# Mutating a nanobody against a Pseudomonas antirestriction protein

The starting design is a nanobody (VHH) that the model cannot place with confidence on its target, an antirestriction protein from Pseudomonas. All structures and outcomes here come from building and evaluating interfaces by computer, and none is measured.

Target sequence: MSCVFRSFGRYSVTIEQYAQNVMRESCAAYSGGLWDYYELSNAGFYMVPTGADTYQVSRSNYFEGELSAEAVGIMVTLAAIMTAWGRYEIDLMGLRYESLIDYAREHAEWPLIRAALD

Starting design: QVQLQQSGGGLVQAGGSLRLSCAASGRTYSYPAIGWFRQAPGKEREFVGGIETFLGSTTYADSVRGRFTISRDDAKATVYLQMNSLKPEDTAVYYCATKRGPFPSTDPEKYTIWGQGTQVTVSS

Here is the predicted structure of the unmutated complex.
Amino acid sequence: MSCVFRSFGRYSVTIEQYAQNVMRESCAAYSGGLWDYYELSNAGFYMVPTGADTYQVSRSNYFEGELSAEAVGIMVTLAAIMTAWGRYEIDLMGLRYESLIDYAREHAEWPLIRAALD
Amino acid sequence: QVQLQQSGGGLVQAGGSLRLSCAASGRTYSYPAIGWFRQAPGKEREFVGGIETFLGSTTYADSVRGRFTISRDDAKATVYLQMNSLKPEDTAVYYCATKRGPFPSTDPEKYTIWGQGTQVTVSS
């Protein structure tokens, strides 16, 4: 039973697929690979790509910037939860989003993460 | 149960400014979007602008863009509509509303919880 299943249950595959899709759309150099999963003490969850220490990110909102693997992981996970929340409109998505956004606001790269999501 | 309490409004001369407030109580994370609507006599409610309350992203109707600004105070669970450069055409009852899900919508039928309404009257 995967770490993501503890956070999202039946939606866990959807969250993983959405996060990987956002990564493919946002980073031309990303070609797949393994992800590390993180559970937060505030019940948040995020996943982080393992293929590089940093990634050059380009988004449809015209954001361009270099983010650490952890920062890009937080960004794509937030985007994935938001997409799933828009589709399913269940309270679980709002809970996970709130927990992760609270963590992300304290991250050193928050200005870049926010800009990429905006 | 989420409830929205509005305040502000009133009579102002053209070119003037007003700020409306929309305070949420019982708020849940399932209602992160606040929309502002207005209704002039004999007209349907029209979208004015909206905010997603986690990131603060905003959208505006073309008729108010550049003149109206939506902001928030998370500590007070309150969203504000700052209305500048007011015109007689802005005269209406203004409503804040919320819906389930993450994004504001221009369609008032998507909103399930409404504030009580606040009259704004702009004299020439």
């Amino acid at each position: 039973m995967s770490c993501v299943f503890r956070s999202f249950g039946r939606y866990s595959v959807t969250i993983e697929q959405y996060a990987q899709n956002v990564m493919r759309e946002s980073c031309a150099a990303y070609s797949g690979g393994l992800w590390d999963y993180y559970e937060l003490s505030n019940a948040g969850f995020y996943m982080v790509p393992t293929g590089a220490d940093t990634y050059q990110v380009s988004r449809s909102n015209y954001f361009e910037g270099e983010l650490s693997a952890e920062a890009v992981g937080i960004m794509v996970t937030l985007a994935a939860i938001m997409t799933a929340w828009g589709r399913y409109e269940i309270d679980l998505m709002g809970l996970r989003y709130e927990s992760l956004i609270d963590y992300a606001r304290e991250h050193a790269e928050w200005p870049l993460i926010r800009a990429a999501l905006d | 149960q989420v409830q929205l309490q509005q305040s502000g409004g009133g009579l102002v001369q053209a070119g003037g400014s007003l700020r409306l407030s929309c305070a949420a109580s019982g708020r849940t994370y399932s209602y992160p979007a606040i929309g502002w609507f207005r209704q002039a006599p004999g007209k349907e409610r029209e979208f004015v602008g909206g905010i997603e309350t986690f990131l603060g992203s905003t959208t505006y109707a073309d008729s108010v863009r550049g003149r109206f600004t939506i902001s928030r105070d998370d500590a007070k669970a309150t969203v504000y509509l700052q209305m500048n450069s007011l015109k007689p055409e802005d005269t209406a009852v203004y409503y804040c509303a919320t819906k389930r899900g993450p994004f504001p919508s221009t369609d008032p039928e998507k909103y399930t919880i409404w504030g009580q309404g606040t009259q704004v009257t702009v004299s020439s």

Residues are numbered sequentially along each chain, not by an antibody scheme. CDR1, CDR2 and CDR3 are the nanobody's binding loops.

## F54M

Q: What happens when flexible methionine replaces the phenylalanine ring in CDR2?

A: F54M is about as likely to bind as the start, by the model. Neither design has a reliable placement, so there are no contacts to compare. F54 stays.

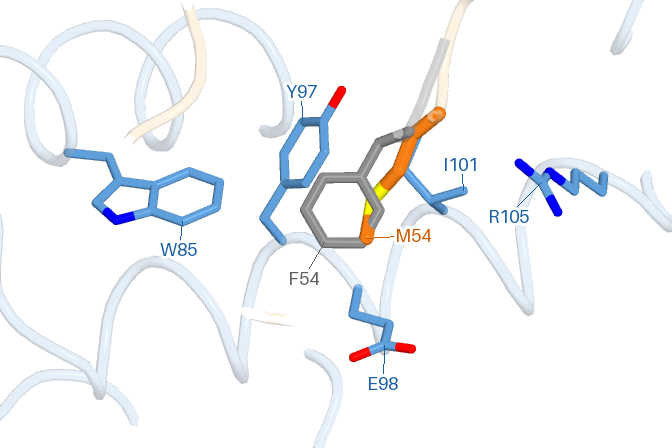
F54M near target W85, Y97, E98, I101 and R105, with the old side chain gray, the new one orange and target residues blue. Here and below, any dashes link polar atoms that lie close in one sampled model; the text follows the consensus of the predictions, so the two can differ.

## G101D

Q: How does the design respond to aspartate in place of glycine in CDR3?

A: The calculation disfavors G101D, and it is dropped. Aspartate adds charge and restricts the backbone, but with both placements uncertain, no contact explains the result.

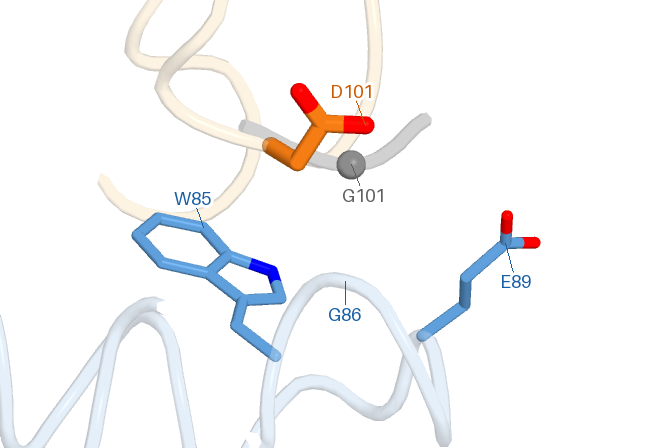
G101D beside target W85, G86 and E89.

## Y31M

Q: What about exchanging a CDR1 tyrosine for methionine?

A: Y31M is far more likely to bind, by the model, and becomes the best design so far. The nanobody now takes a definite position, yet M31 makes no consistent contact with the target. The effect may be indirect: removing a bulky ring could let the loops adopt a shape that fits.

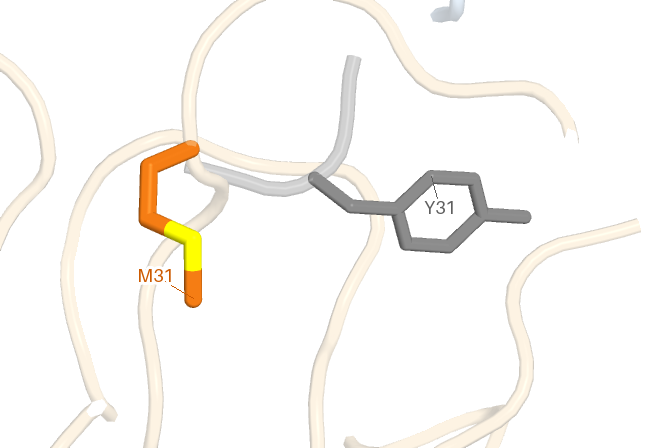
Y31M with the old binder laid onto the new pose, and no target residue close enough to draw.

## L55V

Q: With M31 in place, does shortening a CDR2 leucine to valine matter?

A: L55V is strongly disfavored by the calculation, so leucine stays. L55 only grazes target D118, while valine has no lasting contact, and binder Y29 also loses its packing against target D91. Such a small local loss hardly explains the outcome, which may reflect a wider shift in how the nanobody sits.

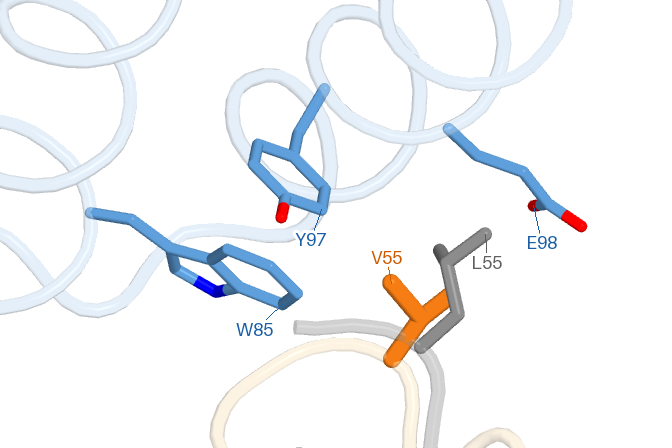
L55V with target W85, Y97 and E98, the old binder laid onto the new pose.

## P102Q

Q: What follows when the CDR3 proline at 102 becomes glutamine?

A: The model makes P102Q much less likely to bind, and it is set aside. P102 rests against target W85 and G86, whereas the glutamine design cannot be placed reliably. Proline's compact ring probably both fits this surface and holds the loop in shape.

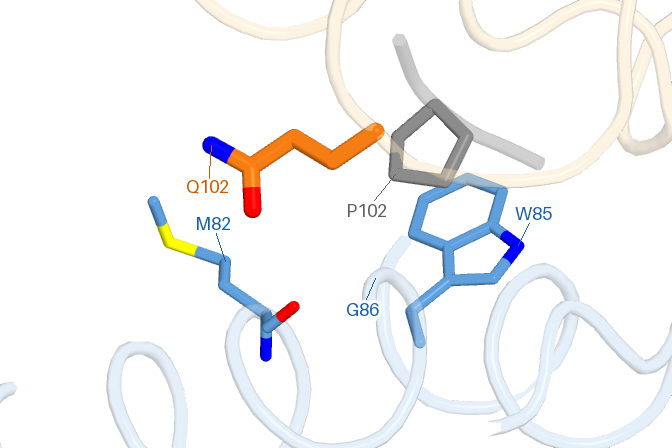
P102Q beside target M82, W85 and G86.

## S30Y

Q: Suppose a small CDR1 serine grows into tyrosine. How does the design fare?

A: S30Y is disfavored by the calculation and is not kept. Tyrosine preserves serine's backbone hydrogen bond to target E98 and adds packing against target W85, G94 and E98. However, binder Y29 loses its contacts with target W85, D91 and G94. The adjacent tyrosines appear to compete for one patch.

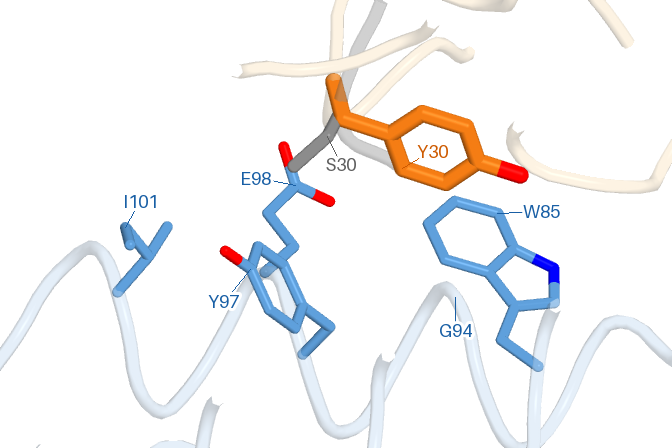
S30Y among target W85, G94, Y97, E98 and I101.

## R100Y

Q: What does tyrosine do in place of the CDR3 arginine?

A: Binding is far less likely with R100Y, by the model, so arginine remains. R100 forms a backbone hydrogen bond to target W85 and a salt bridge with target D91. With tyrosine, the placement becomes uncertain. A neutral ring cannot supply that charge pairing, which plausibly contributes.

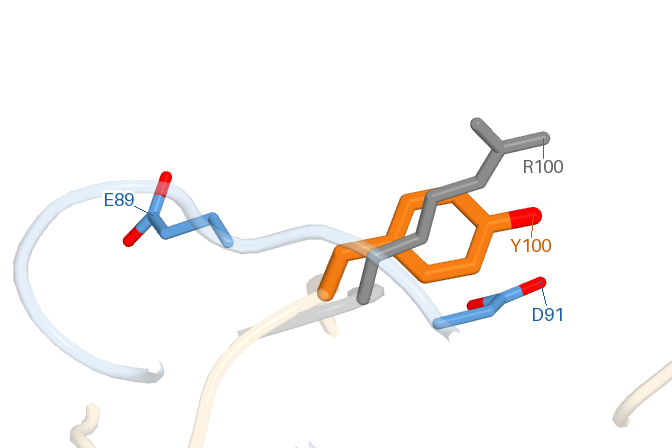
R100Y near target E89 and D91.

## E52G

Q: What if a CDR2 glutamate loses its side chain altogether?

A: The calculation favors E52G, making Y31M/E52G the best design so far. Neither residue at 52 touches the target consistently, but binder L55 gains packing against target I101 and L117. Removing bulk and charge, or freeing the backbone, may let CDR2 settle onto these hydrophobic residues.

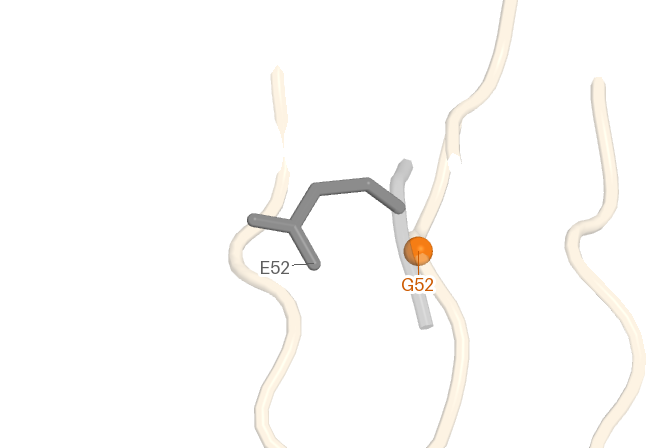
E52G, with no target residue near enough to be shown.

## F54H

Q: In this double mutant, how does histidine compare with phenylalanine in CDR2?

A: F54H is less likely to bind, by the model, and is discarded. F54 lies against target W85, Y97, E98 and I101. Histidine retains Y97 and I101 and adds a hydrogen bond to target R105, but gives up W85 and E98, while binder Y29 also loses W85. The new bond apparently does not repay the packing lost with a smaller, more polar ring.

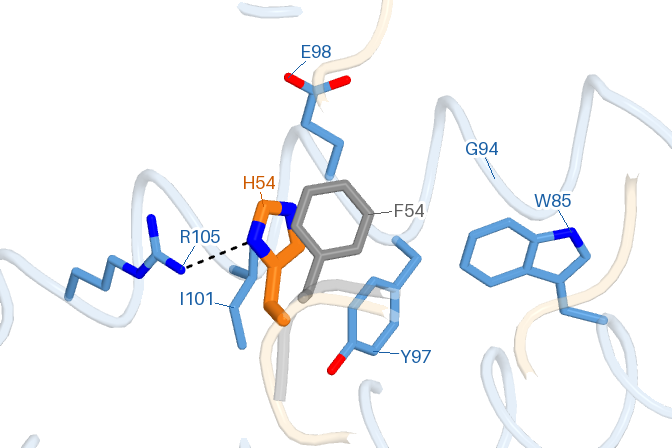
F54H with target residues including W85, Y97, I101 and R105.

## T28S

Q: What is the effect of removing a methyl group from a CDR1 threonine?

A: T28S is disfavored by the calculation, so threonine stays. T28 hydrogen-bonds to target D91 and packs against D91 and L95, while serine merely brushes target L95 and E98. Binder F54 also loses target W85, and binder L55 loses target I101. Since serine still has a hydroxyl, the methyl probably helps position that group as well as providing packing.

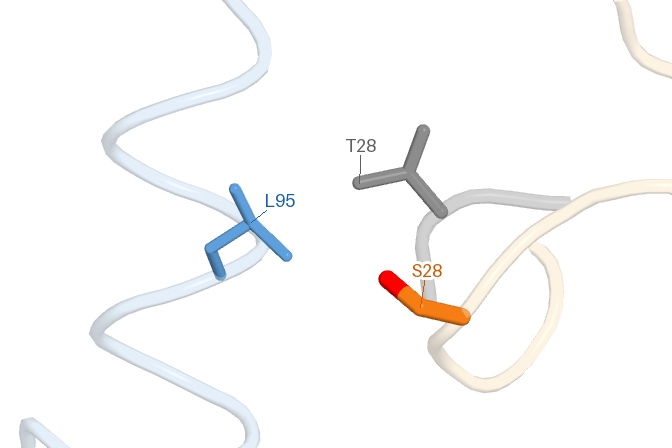
T28S near target L95, with the old binder superimposed on the new pose.

## L55Y

Q: How does tyrosine fare at position 55 of CDR2?

A: L55Y is more likely to bind, by the model, and Y31M/E52G/L55Y becomes the best design so far. Leucine contacts target I101, W110 and L117. Tyrosine keeps I101 and W110 and trades L117 for R114, although binder F54 loses target I101. A broad ring may suit the tryptophan and the long arginine side chain, and a need for reach would also fit the earlier valine result.

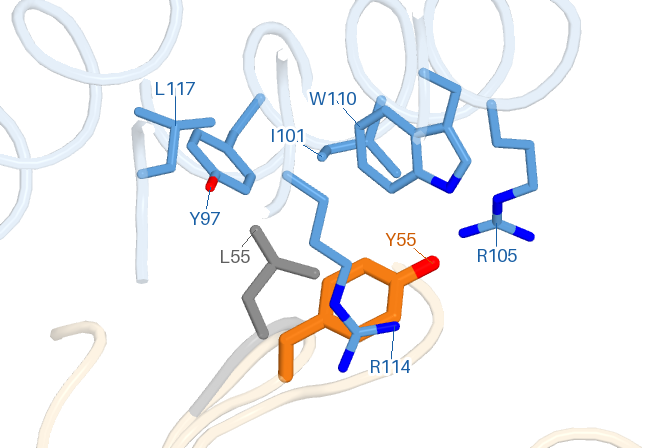
L55Y with target residues including I101, W110, R114 and L117.

## Y29I

Q: What happens when isoleucine replaces the CDR1 tyrosine at 29?

A: The calculation strongly disfavors Y29I, and it is not carried forward. Y29 spans target W85, D91, G94 and E98, whereas isoleucine touches D91, G94 and L95. Binder T28 loses its packing against target D91 and L95, and binder S30 loses its backbone hydrogen bond to target E98. Binder F54, Y55 and F103 gain contacts with target M82, D118 and G86, respectively, but these seem unable to offset a disturbed CDR1.

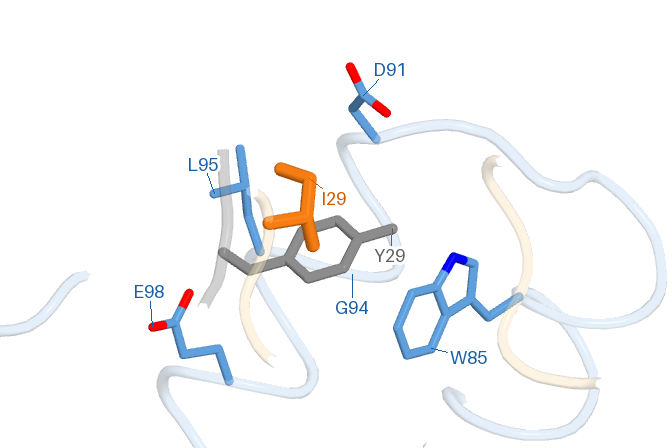
Y29I among target W85, D91, G94, L95 and E98.

## Y29H

Q: And histidine, an aromatic alternative at the same position?

A: Y29H is also much less likely to bind than the best design so far, by the model, so tyrosine stays. Histidine contacts target L95 and E98 but misses W85, D91 and G94. Binder T28 again loses its packing, and binder Y55 loses target I101. Both replacements forfeit W85, suggesting that it takes a large ring to reach it across the space above target G94, which has no side chain.

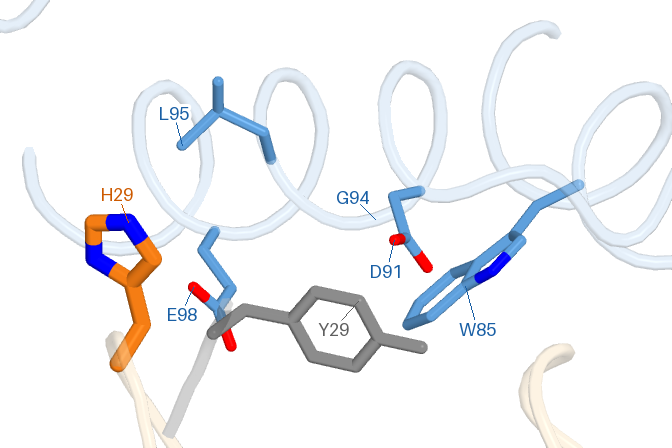
Y29H beside target W85, D91, G94, L95 and E98.

## R100W

Q: How does tryptophan compare with arginine in CDR3?

A: R100W is heavily disfavored by the calculation and is dropped. In the best design so far, R100 makes its backbone hydrogen bond to target W85 and packs against target D91. Tryptophan, like tyrosine, leaves the nanobody without a dependable placement. A flexible, positive side chain seems to suit this acidic spot better than a rigid ring.

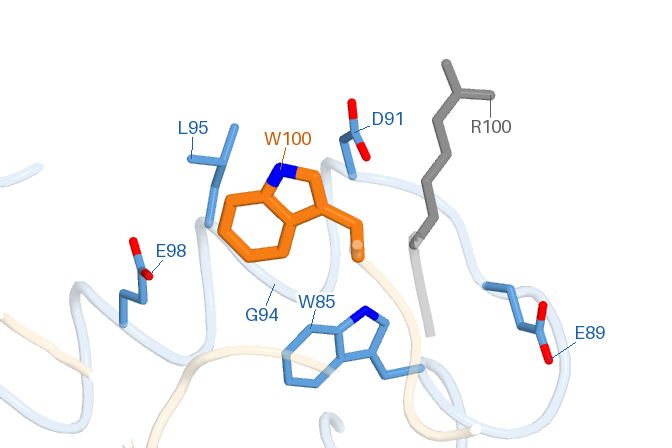
R100W with target residues including W85, E89 and D91.

## P102A

Q: What does a small, nonpolar alanine do at position 102 of CDR3?

A: By the model, P102A is far less likely to bind, and proline is retained. P102 nestles against target M82, W85 and G86, while the alanine design has no clear position. Alanine and glutamine fare alike despite differing in size and polarity, which points to proline's ring and backbone constraint.

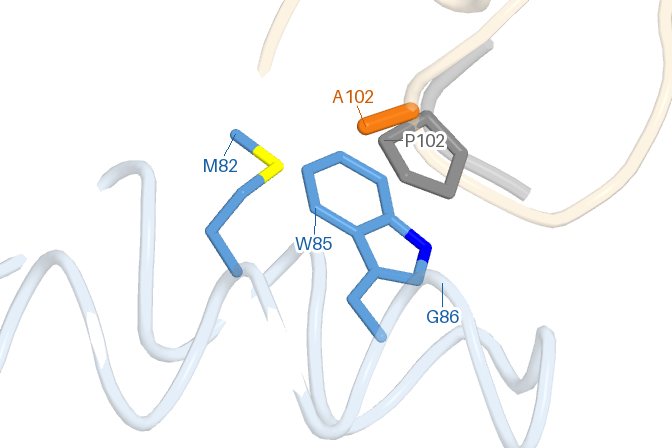
P102A near target M82, W85 and G86, with the variant laid onto the earlier design's pose.

## Y31M/E52G/L55Y

The best design overall is Y31M/E52G/L55Y. By the model, it is far more likely to bind than the start, and its interface is predicted with confidence.

Final design: QVQLQQSGGGLVQAGGSLRLSCAASGRTYSMPAIGWFRQAPGKEREFVGGIGTFYGSTTYADSVRGRFTISRDDAKATVYLQMNSLKPEDTAVYYCATKRGPFPSTDPEKYTIWGQGTQVTVSS

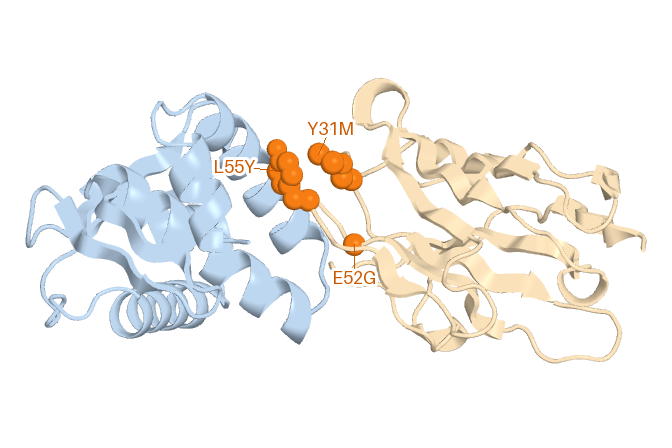
The whole final complex, with the target pale blue, the binder pale orange and the side chains changed by Y31M/E52G/L55Y as orange spheres.

## What this target wants from a binder

The predictions favor a binder that covers a mostly helical surface, with all three loops meeting at target W85. In CDR1, they favor threonine at 28 against target D91 and L95, a large tyrosine ring at 29 over target W85 and G94, and a small serine at 30 hydrogen-bonded to target E98.

In CDR2, they favor aromatic packing: phenylalanine at 54 against target W85, Y97 and E98, and tyrosine at 55 against target I101, W110 and R114. In CDR3, they favor arginine at 100 beside target D91 and proline at 102 on target M82, W85 and G86. Methionine at 31 and glycine at 52 appear to help the binder indirectly.

Binder T53 touches target W85, binder K99 forms a salt bridge with target E89, and binder F103 touches target M82, but alternatives there are untested.

The calculations argue against aromatic rings at binder positions 30 and 100, replacing P102, shrinking T28, Y29 or residue 55, and placing histidine at 54. Aspartate at 101 is disfavored too, though tested only in the starting design. Above all, they disfavor new contacts that come at the cost of existing packing around target W85 and D91.